# Binder design against a Winogradskyella STAS/SEC14 domain-containing protein

Target sequence: MRDLLTFDFCQMEIYDNHIITTINDGEHIVVEQHKVLLDVAQTYFKNSNFFYLSNRINSYSLDPKVYYQVSKIENLVGLAIISDNNKAIGNAQIEKLFYNKPYKIFSNMKEAIEWGNDIINNT

Starting binder: MFTLEQIKLLLKVIEEQYIDVKELEEEIKKADGESAEYYKRRYRATAHQLKLNIEYLKELSKELEEAEKKEKKQ

Backbone model:
Amino acid sequence: MRDLLTFDFCQMEIYDNHIITTINDGEHIVVEQHKVLLDVAQTYFKNSNFFYLSNRINSYSLDPKVYYQVSKIENLVGLAIISDNNKAIGNAQIEKLFYNKPYKIFSNMKEAIEWGNDIINNT
Amino acid sequence: MFTLEQIKLLLKVIEEQYIDVKELEEEIKKADGESAEYYKRRYRATAHQLKLNIEYLKELSKELEEAEKKEKKQ
């Protein structure tokens, strides 16, 4: 882990080629909050591709249009949702409609990281 | 675009979220202390997500109406 960033709505673990984000319990994520991820991408991954992992262990709502803005981040090559809760997986199907890059749902973090590494190696 | 297929998916997710909200209402009645706060936070998040998905459904419905008007003018 290169860094651990704490924001008022989430924590981000920064690794060499990926970010693991955990949204705080009870948040209502709005579209403008994508700017936080854009700033992190520019600061930590200025000259490299990365993939993003959402560790969906807490209960929060998310405007799925946020993922349309996230998809515009040039060096973000893939997005994974990690959840073992079937109800959290249901809304990810709607979110996928807005994200026009590789997007996949996993029940464990190891498989998600392997998937993201495969994308990096083939990009 | 496949607006009707998006509507079909969205209706399925909305129905599932409605059921979840109803189940969470019952869990809140049964729970106490910290368990009650856990279920209340989940209820508020799920209810808000349901609202956002209903708003998106309204947007898709508007797209169907506009598409129908364009076809009638051709």

All structures and outcomes here are model predictions, not experimental measurements.

## Contacts around target K87, N91 and Y60

Problem: In the starting binder, Q17 and N53 hydrogen-bond to target N91, and R42 lies near the like-charged target K87. How does the mutant Q17R/R42E/N53F fare?

Solution: It shows a large predicted loss. The model cannot place it reliably, so there are no contacts to explain why.

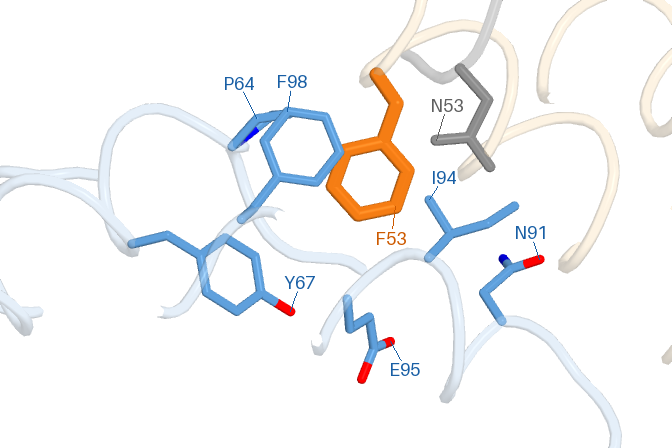
N53F near target P64, N91 and I94, with the old side chain gray, the new one orange and target residues blue. Only one of the repeated predictions is pictured each time, with dashes for its possible hydrogen bonds; a bond that most other predictions lack is treated as absent in the text.

Problem: Binder V13 rests on target G90 and I94, while E23 and R41 form salt bridges with target K87 and D25, respectively. What does V13S/E23D/R41K do?

Solution: Predicted affinity falls. S13 keeps only I94, D23 has no stable partner, and K41 only grazes D25. Shorter reach and less nonpolar surface may both contribute.

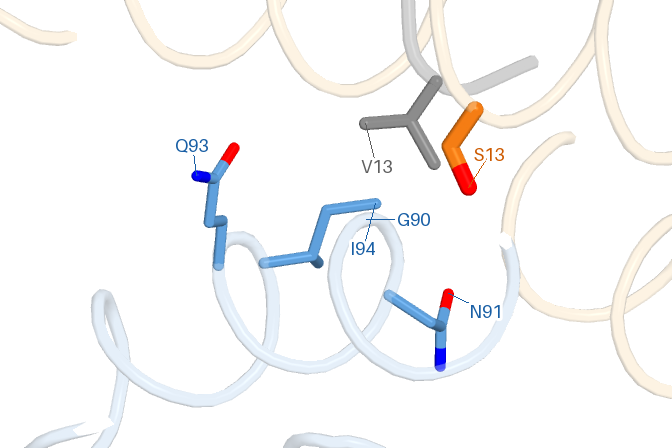
V13S beside target G90 and I94.

Problem: Binder Q17 bonds to target N91, and A45 touches target S59 and Y60. What follows from Q17R/A45V?

Solution: Predicted binding is reduced. R17 keeps the bond and V45 adds target G26 and S61, but the binder's E23 salt bridge and N53 hydrogen bond disappear, perhaps outweighing the extra packing.

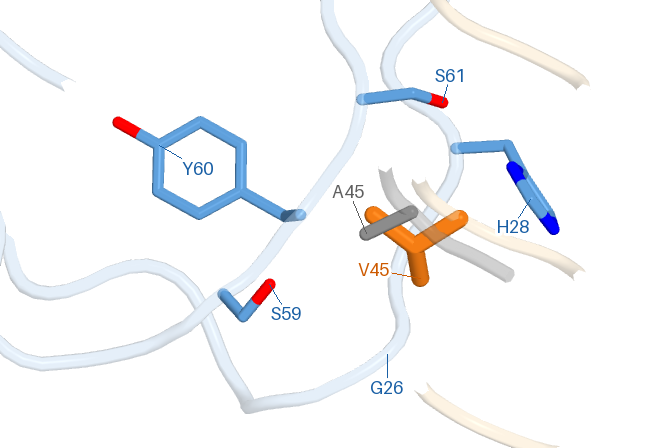
A45V among target G26, S59, Y60 and S61.

Problem: Binder A45 meets target S59 and Y60, and Y56 covers target I94 and F98. How does A45S/Y56V compare?

Solution: Predicted binding is essentially unchanged, so the starting design remains the parent sequence. S45 retains Y60 and V56 retains F98. Binder F2 now reaches target L97 and F98, possibly compensating.

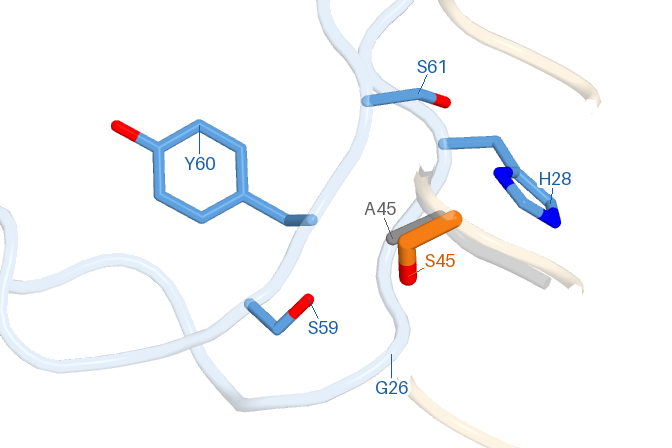
A45S near target S59 and Y60.

Problem: Binder V13 sits against target G90 and I94, R42 near target K87, and A45 against target S59 and Y60. What about V13W/R42S/A45L?

Solution: The mutant is far inferior by the score and has no dependable modelled position. Tryptophan and leucine may crowd these sites.

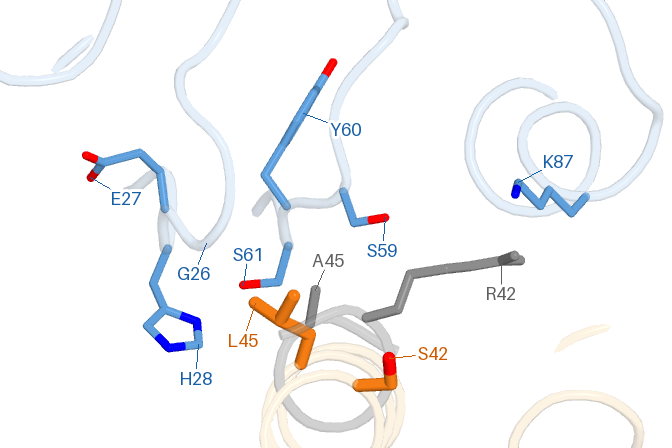
A45L and R42S near target S59, Y60 and K87.

Problem: Binder R41 pairs with target D25, R42 neighbors target K87, and A45 touches target S59 and Y60. How does R41K/R42E/A45V fare?

Solution: Predicted affinity rises, and this mutant becomes the parent sequence. K41 keeps the salt bridge and lies against target D25 and G26. E42 hydrogen-bonds to S59, though it sits near the negative D25, and V45 spans target G26, S59, Y60 and S61. Closer packing and removal of the repulsion with K87 probably outweigh the lost links from binder L9, E23 and N53 to target L97, K87 and N91, respectively.

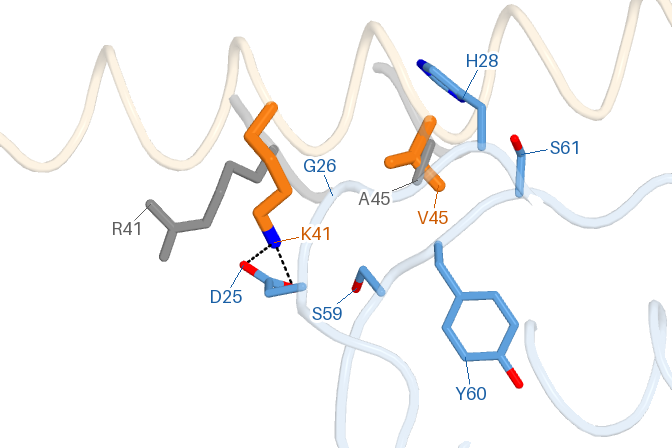
A45V and R41K beside target D25, G26, S59, Y60 and S61.

## Binder helix 2 along the target's S59–D63 loop

Problem: Binder Q17 bonds to target N91. Binder Q49 touches target S61 and N91 and hydrogen-bonds to the backbone of target L62. What does Q17R/Q49N do?

Solution: Predicted binding is sharply reduced. R17 keeps its bond, and it and binder E42 and T46 engage target K87, but N49 retains only S61. Asparagine, one carbon shorter than glutamine, probably cannot reach the L62 backbone.

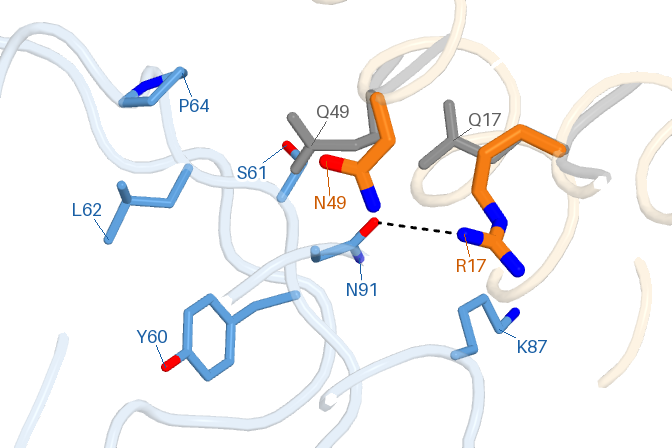
Q49N and Q17R near target S61, L62, K87 and N91.

Problem: In the parent sequence, F2 lies on target L97 and F98, and Q49 bonds to the target L62 backbone. What follows from F2L/Q49H?

Solution: The predicted loss is large. L2 gives up F98, yet H49 preserves glutamine's contacts and adds a hydrogen bond to target N91. The contacts do not readily explain so steep a drop.

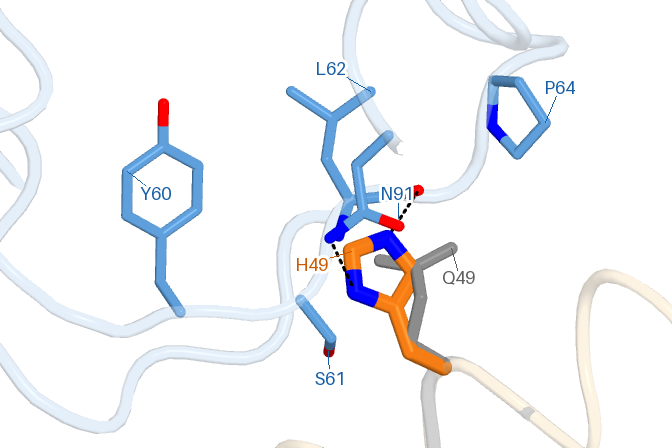
Q49H near target S61, L62 and N91.

Problem: Binder H48 touches target H28 and hydrogen-bonds to target S61, while Y56 meets target F98. How does H48N/Y56A compare?

Solution: The two designs are about level by the score, and the parent sequence stays. N48 keeps only H28, A56 still touches F98, and binder E59 loses its salt bridge to target K65. Neither ring seems essential.

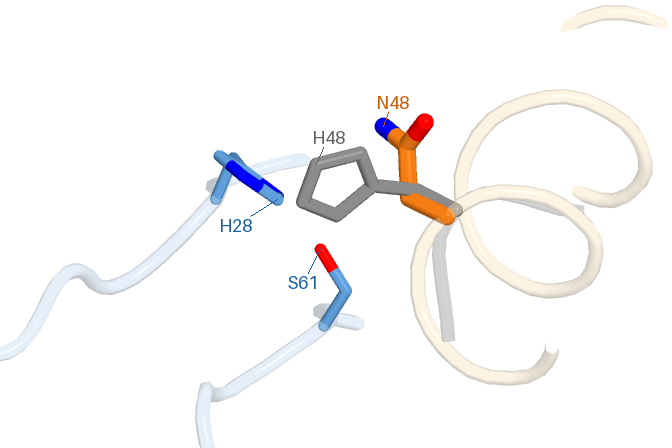
H48N beside target H28 and S61.

Problem: Binder D20 rests on target K87, and V45 spans target G26, S59, Y60 and S61. What about D20E/V45A?

Solution: Predicted affinity falls steeply. E20 gains a salt bridge to K87, but A45 loses G26 and S61, and binder K41 also leaves G26. Alanine may underfill this site.

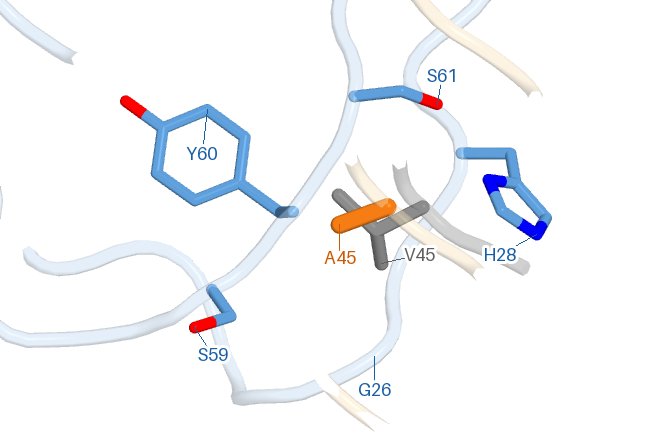
V45A among target G26, S59, Y60 and S61.

Problem: Binder E42 bonds to target S59, L52 touches target D63, and Y56 touches target F98. How does E42A/L52M/Y56L fare?

Solution: It is inferior by the score. M52 and L56 keep those partners, whereas A42 makes no lasting contact and binder K41 leaves target G26. Since smaller residues were tolerated at 56, the lost S59 bond is a plausible cause, though L52M may contribute.

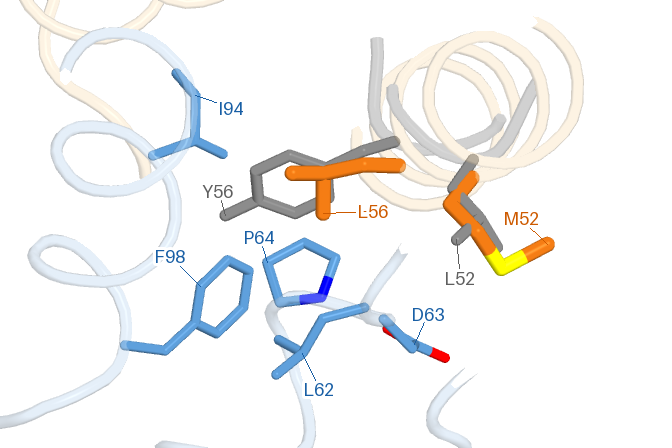
Y56L and L52M near target D63 and F98.

## The target's G90–F98 face and the site around Y60

Problem: Binder Q6 touches target L97, L9 lies on target Q93 and I94, and V45 sits between target G26 and S59–S61. What does Q6W/L9V/V45A do?

Solution: A large predicted loss results. W6 adds target F98, and V9 trades I94 for L97. A45 again loses G26 and S61, and binder K41 packs less, suggesting that valine helps seat this region.

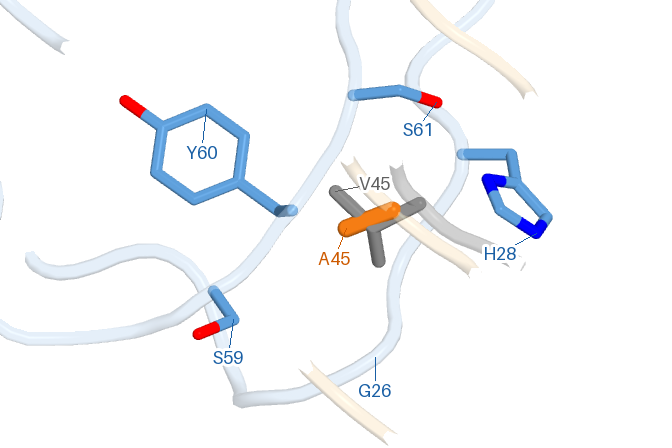
V45A near target G26, S59, Y60 and S61.

Problem: Binder Q6 meets target L97, and V45 meets target G26 and S59–S61. How does Q6E/V45T compare?

Solution: Predicted binding is reduced. E6 stays on L97, while T45 hydrogen-bonds to S59 but loses S61. Threonine has valine's shape, so its hydroxyl may suit the site less than a methyl does. The new charge beside nonpolar L97 could also matter.

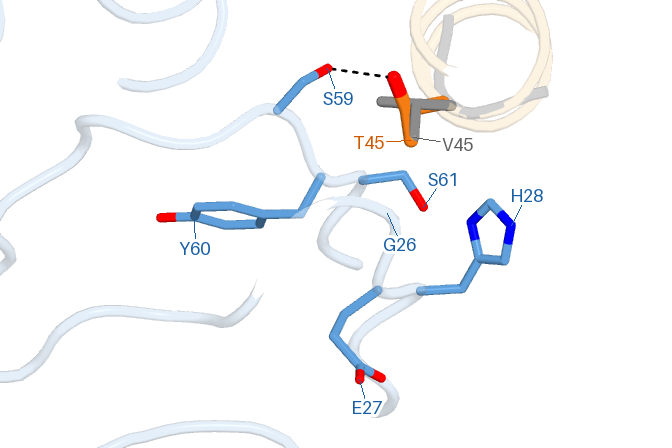
V45T beside target G26, S59, Y60 and S61.

Problem: Binder V13 now touches target I94, and V45 lies against target G26 and S59–S61. What follows from V13F/V45L?

Solution: Predicted affinity drops markedly. F13 adds target G90 and Q93, but binder L9 leaves Q93, L45 loses S61, and binder K41 leaves G26. The larger side chains may push their neighbors out of place.

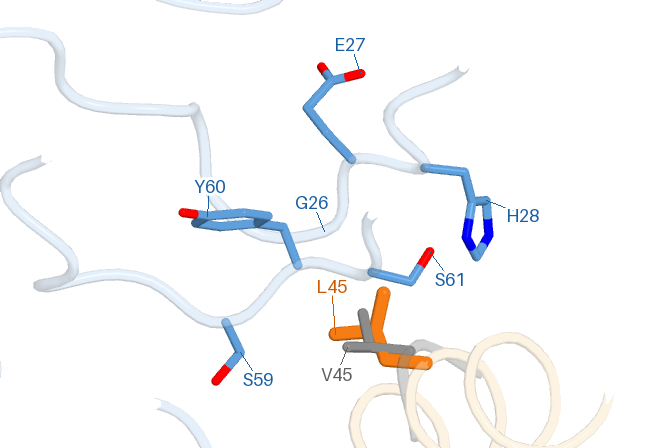
V45L near target G26, S59, Y60 and S61.

## Contacts around target L62 and N91

Problem: Binder Q49 bonds to the target L62 backbone, and E59 forms a salt bridge with target K65. What about Q49F/E59D?

Solution: The mutant is far inferior by the score, and its placement is uncertain. Phenylalanine's side chain cannot make the backbone bond. This seems the likelier cause, since losing the K65 bridge was tolerated earlier.

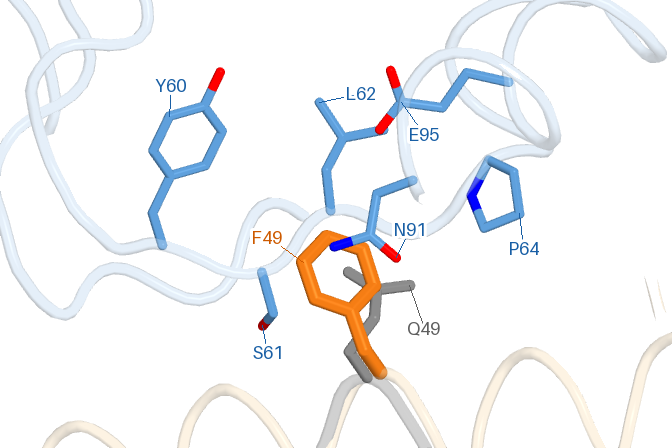
Q49F near target S61, L62 and N91.

Problem: Binder V45 contacts target G26 and S59–S61, and Q49 links target S61, L62 and N91. How does V45T/Q49I fare?

Solution: Predicted binding is greatly reduced, with no reliable modelled complex. Isoleucine lacks glutamine's hydrogen-bonding amide, which may compound a poorer fit at 45.

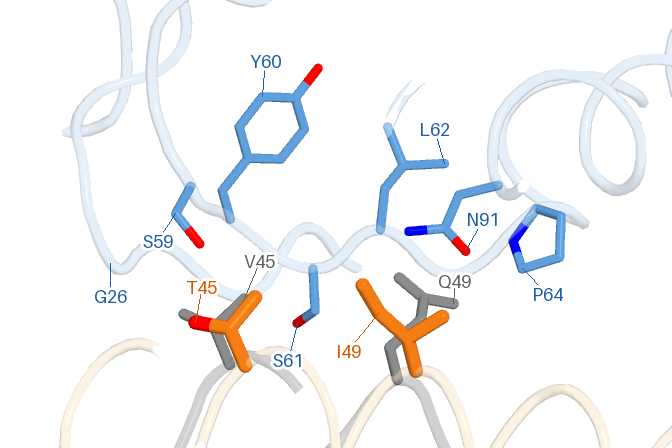
V45T and Q49I near target G26, S59, S61 and L62.

Problem: Binder Q17 bonds to target N91, while N53 now only brushes target N91 and I94. What does Q17R/N53F do?

Solution: It gives a predicted gain and is carried forward. F53 packs against target P64, N91 and I94, probably filling space that asparagine left open. R17 keeps its bond and lies along target K87, which also gains a salt bridge from binder E42 and a hydrogen bond from binder T46. Those K87 contacts also appeared with Q17R/Q49N, so they likely follow from R17.

Both replacements were in the first mutant, which differs from this one only in lacking R41K/A45V. Their predicted benefit evidently depends on that background.

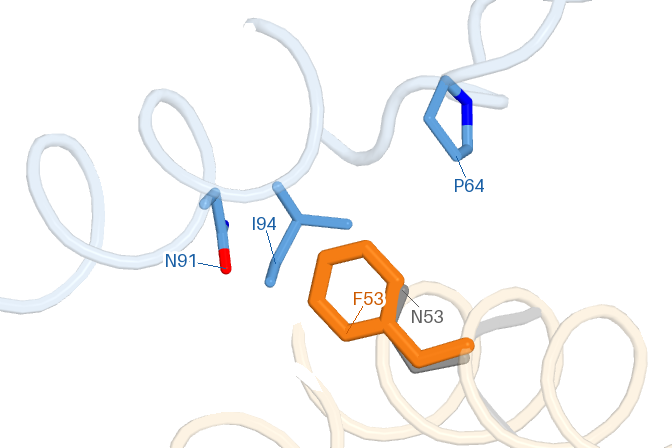
N53F against target P64, N91 and I94.

## What this target wants from a binder

The best design carries Q17R/R41K/R42E/A45V/N53F. It is far superior to the start by the score, and its interface is confidently predicted.

Final binder: MFTLEQIKLLLKVIEERYIDVKELEEEIKKADGESAEYYKKEYRVTAHQLKLFIEYLKELSKELEEAEKKEKKQ

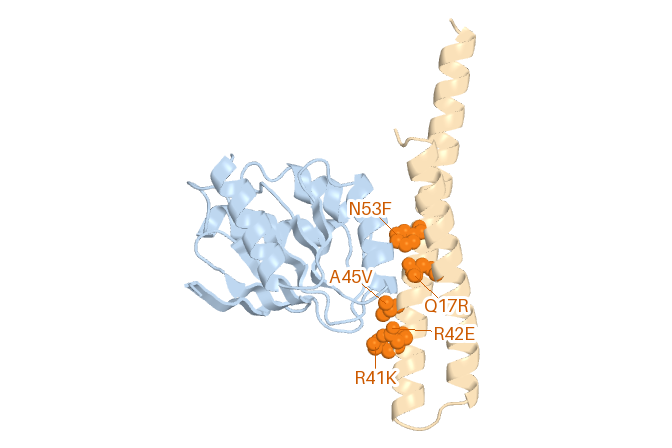
The final complex, with the target pale blue, the binder pale orange and side chains that differ from the start as orange spheres.

On binder helix 2, the predictions favor a compact, branched, nonpolar V45 against target G26 and S59–S61, supported by a positive K41 at target D25 and an acidic E42 at target S59 and K87. They favor Q49 for its bond to the target L62 backbone, as every mutant altering it shows a large predicted loss. With these in place, they favor aromatic F53 on target P64 and I94, together with a long, hydrogen-bonding R17 at target N91.

On helix 1, the preferred designs keep nonpolar L9, L10 and V13 against target I94. Binder positions 48 and 56 appear more forgiving. The predictions argue against serine or bulky rings at 13, and against trading V45 for alanine, threonine or leucine. Because every mutant combines replacements, these preferences are inferences, best supported for the combination as a whole.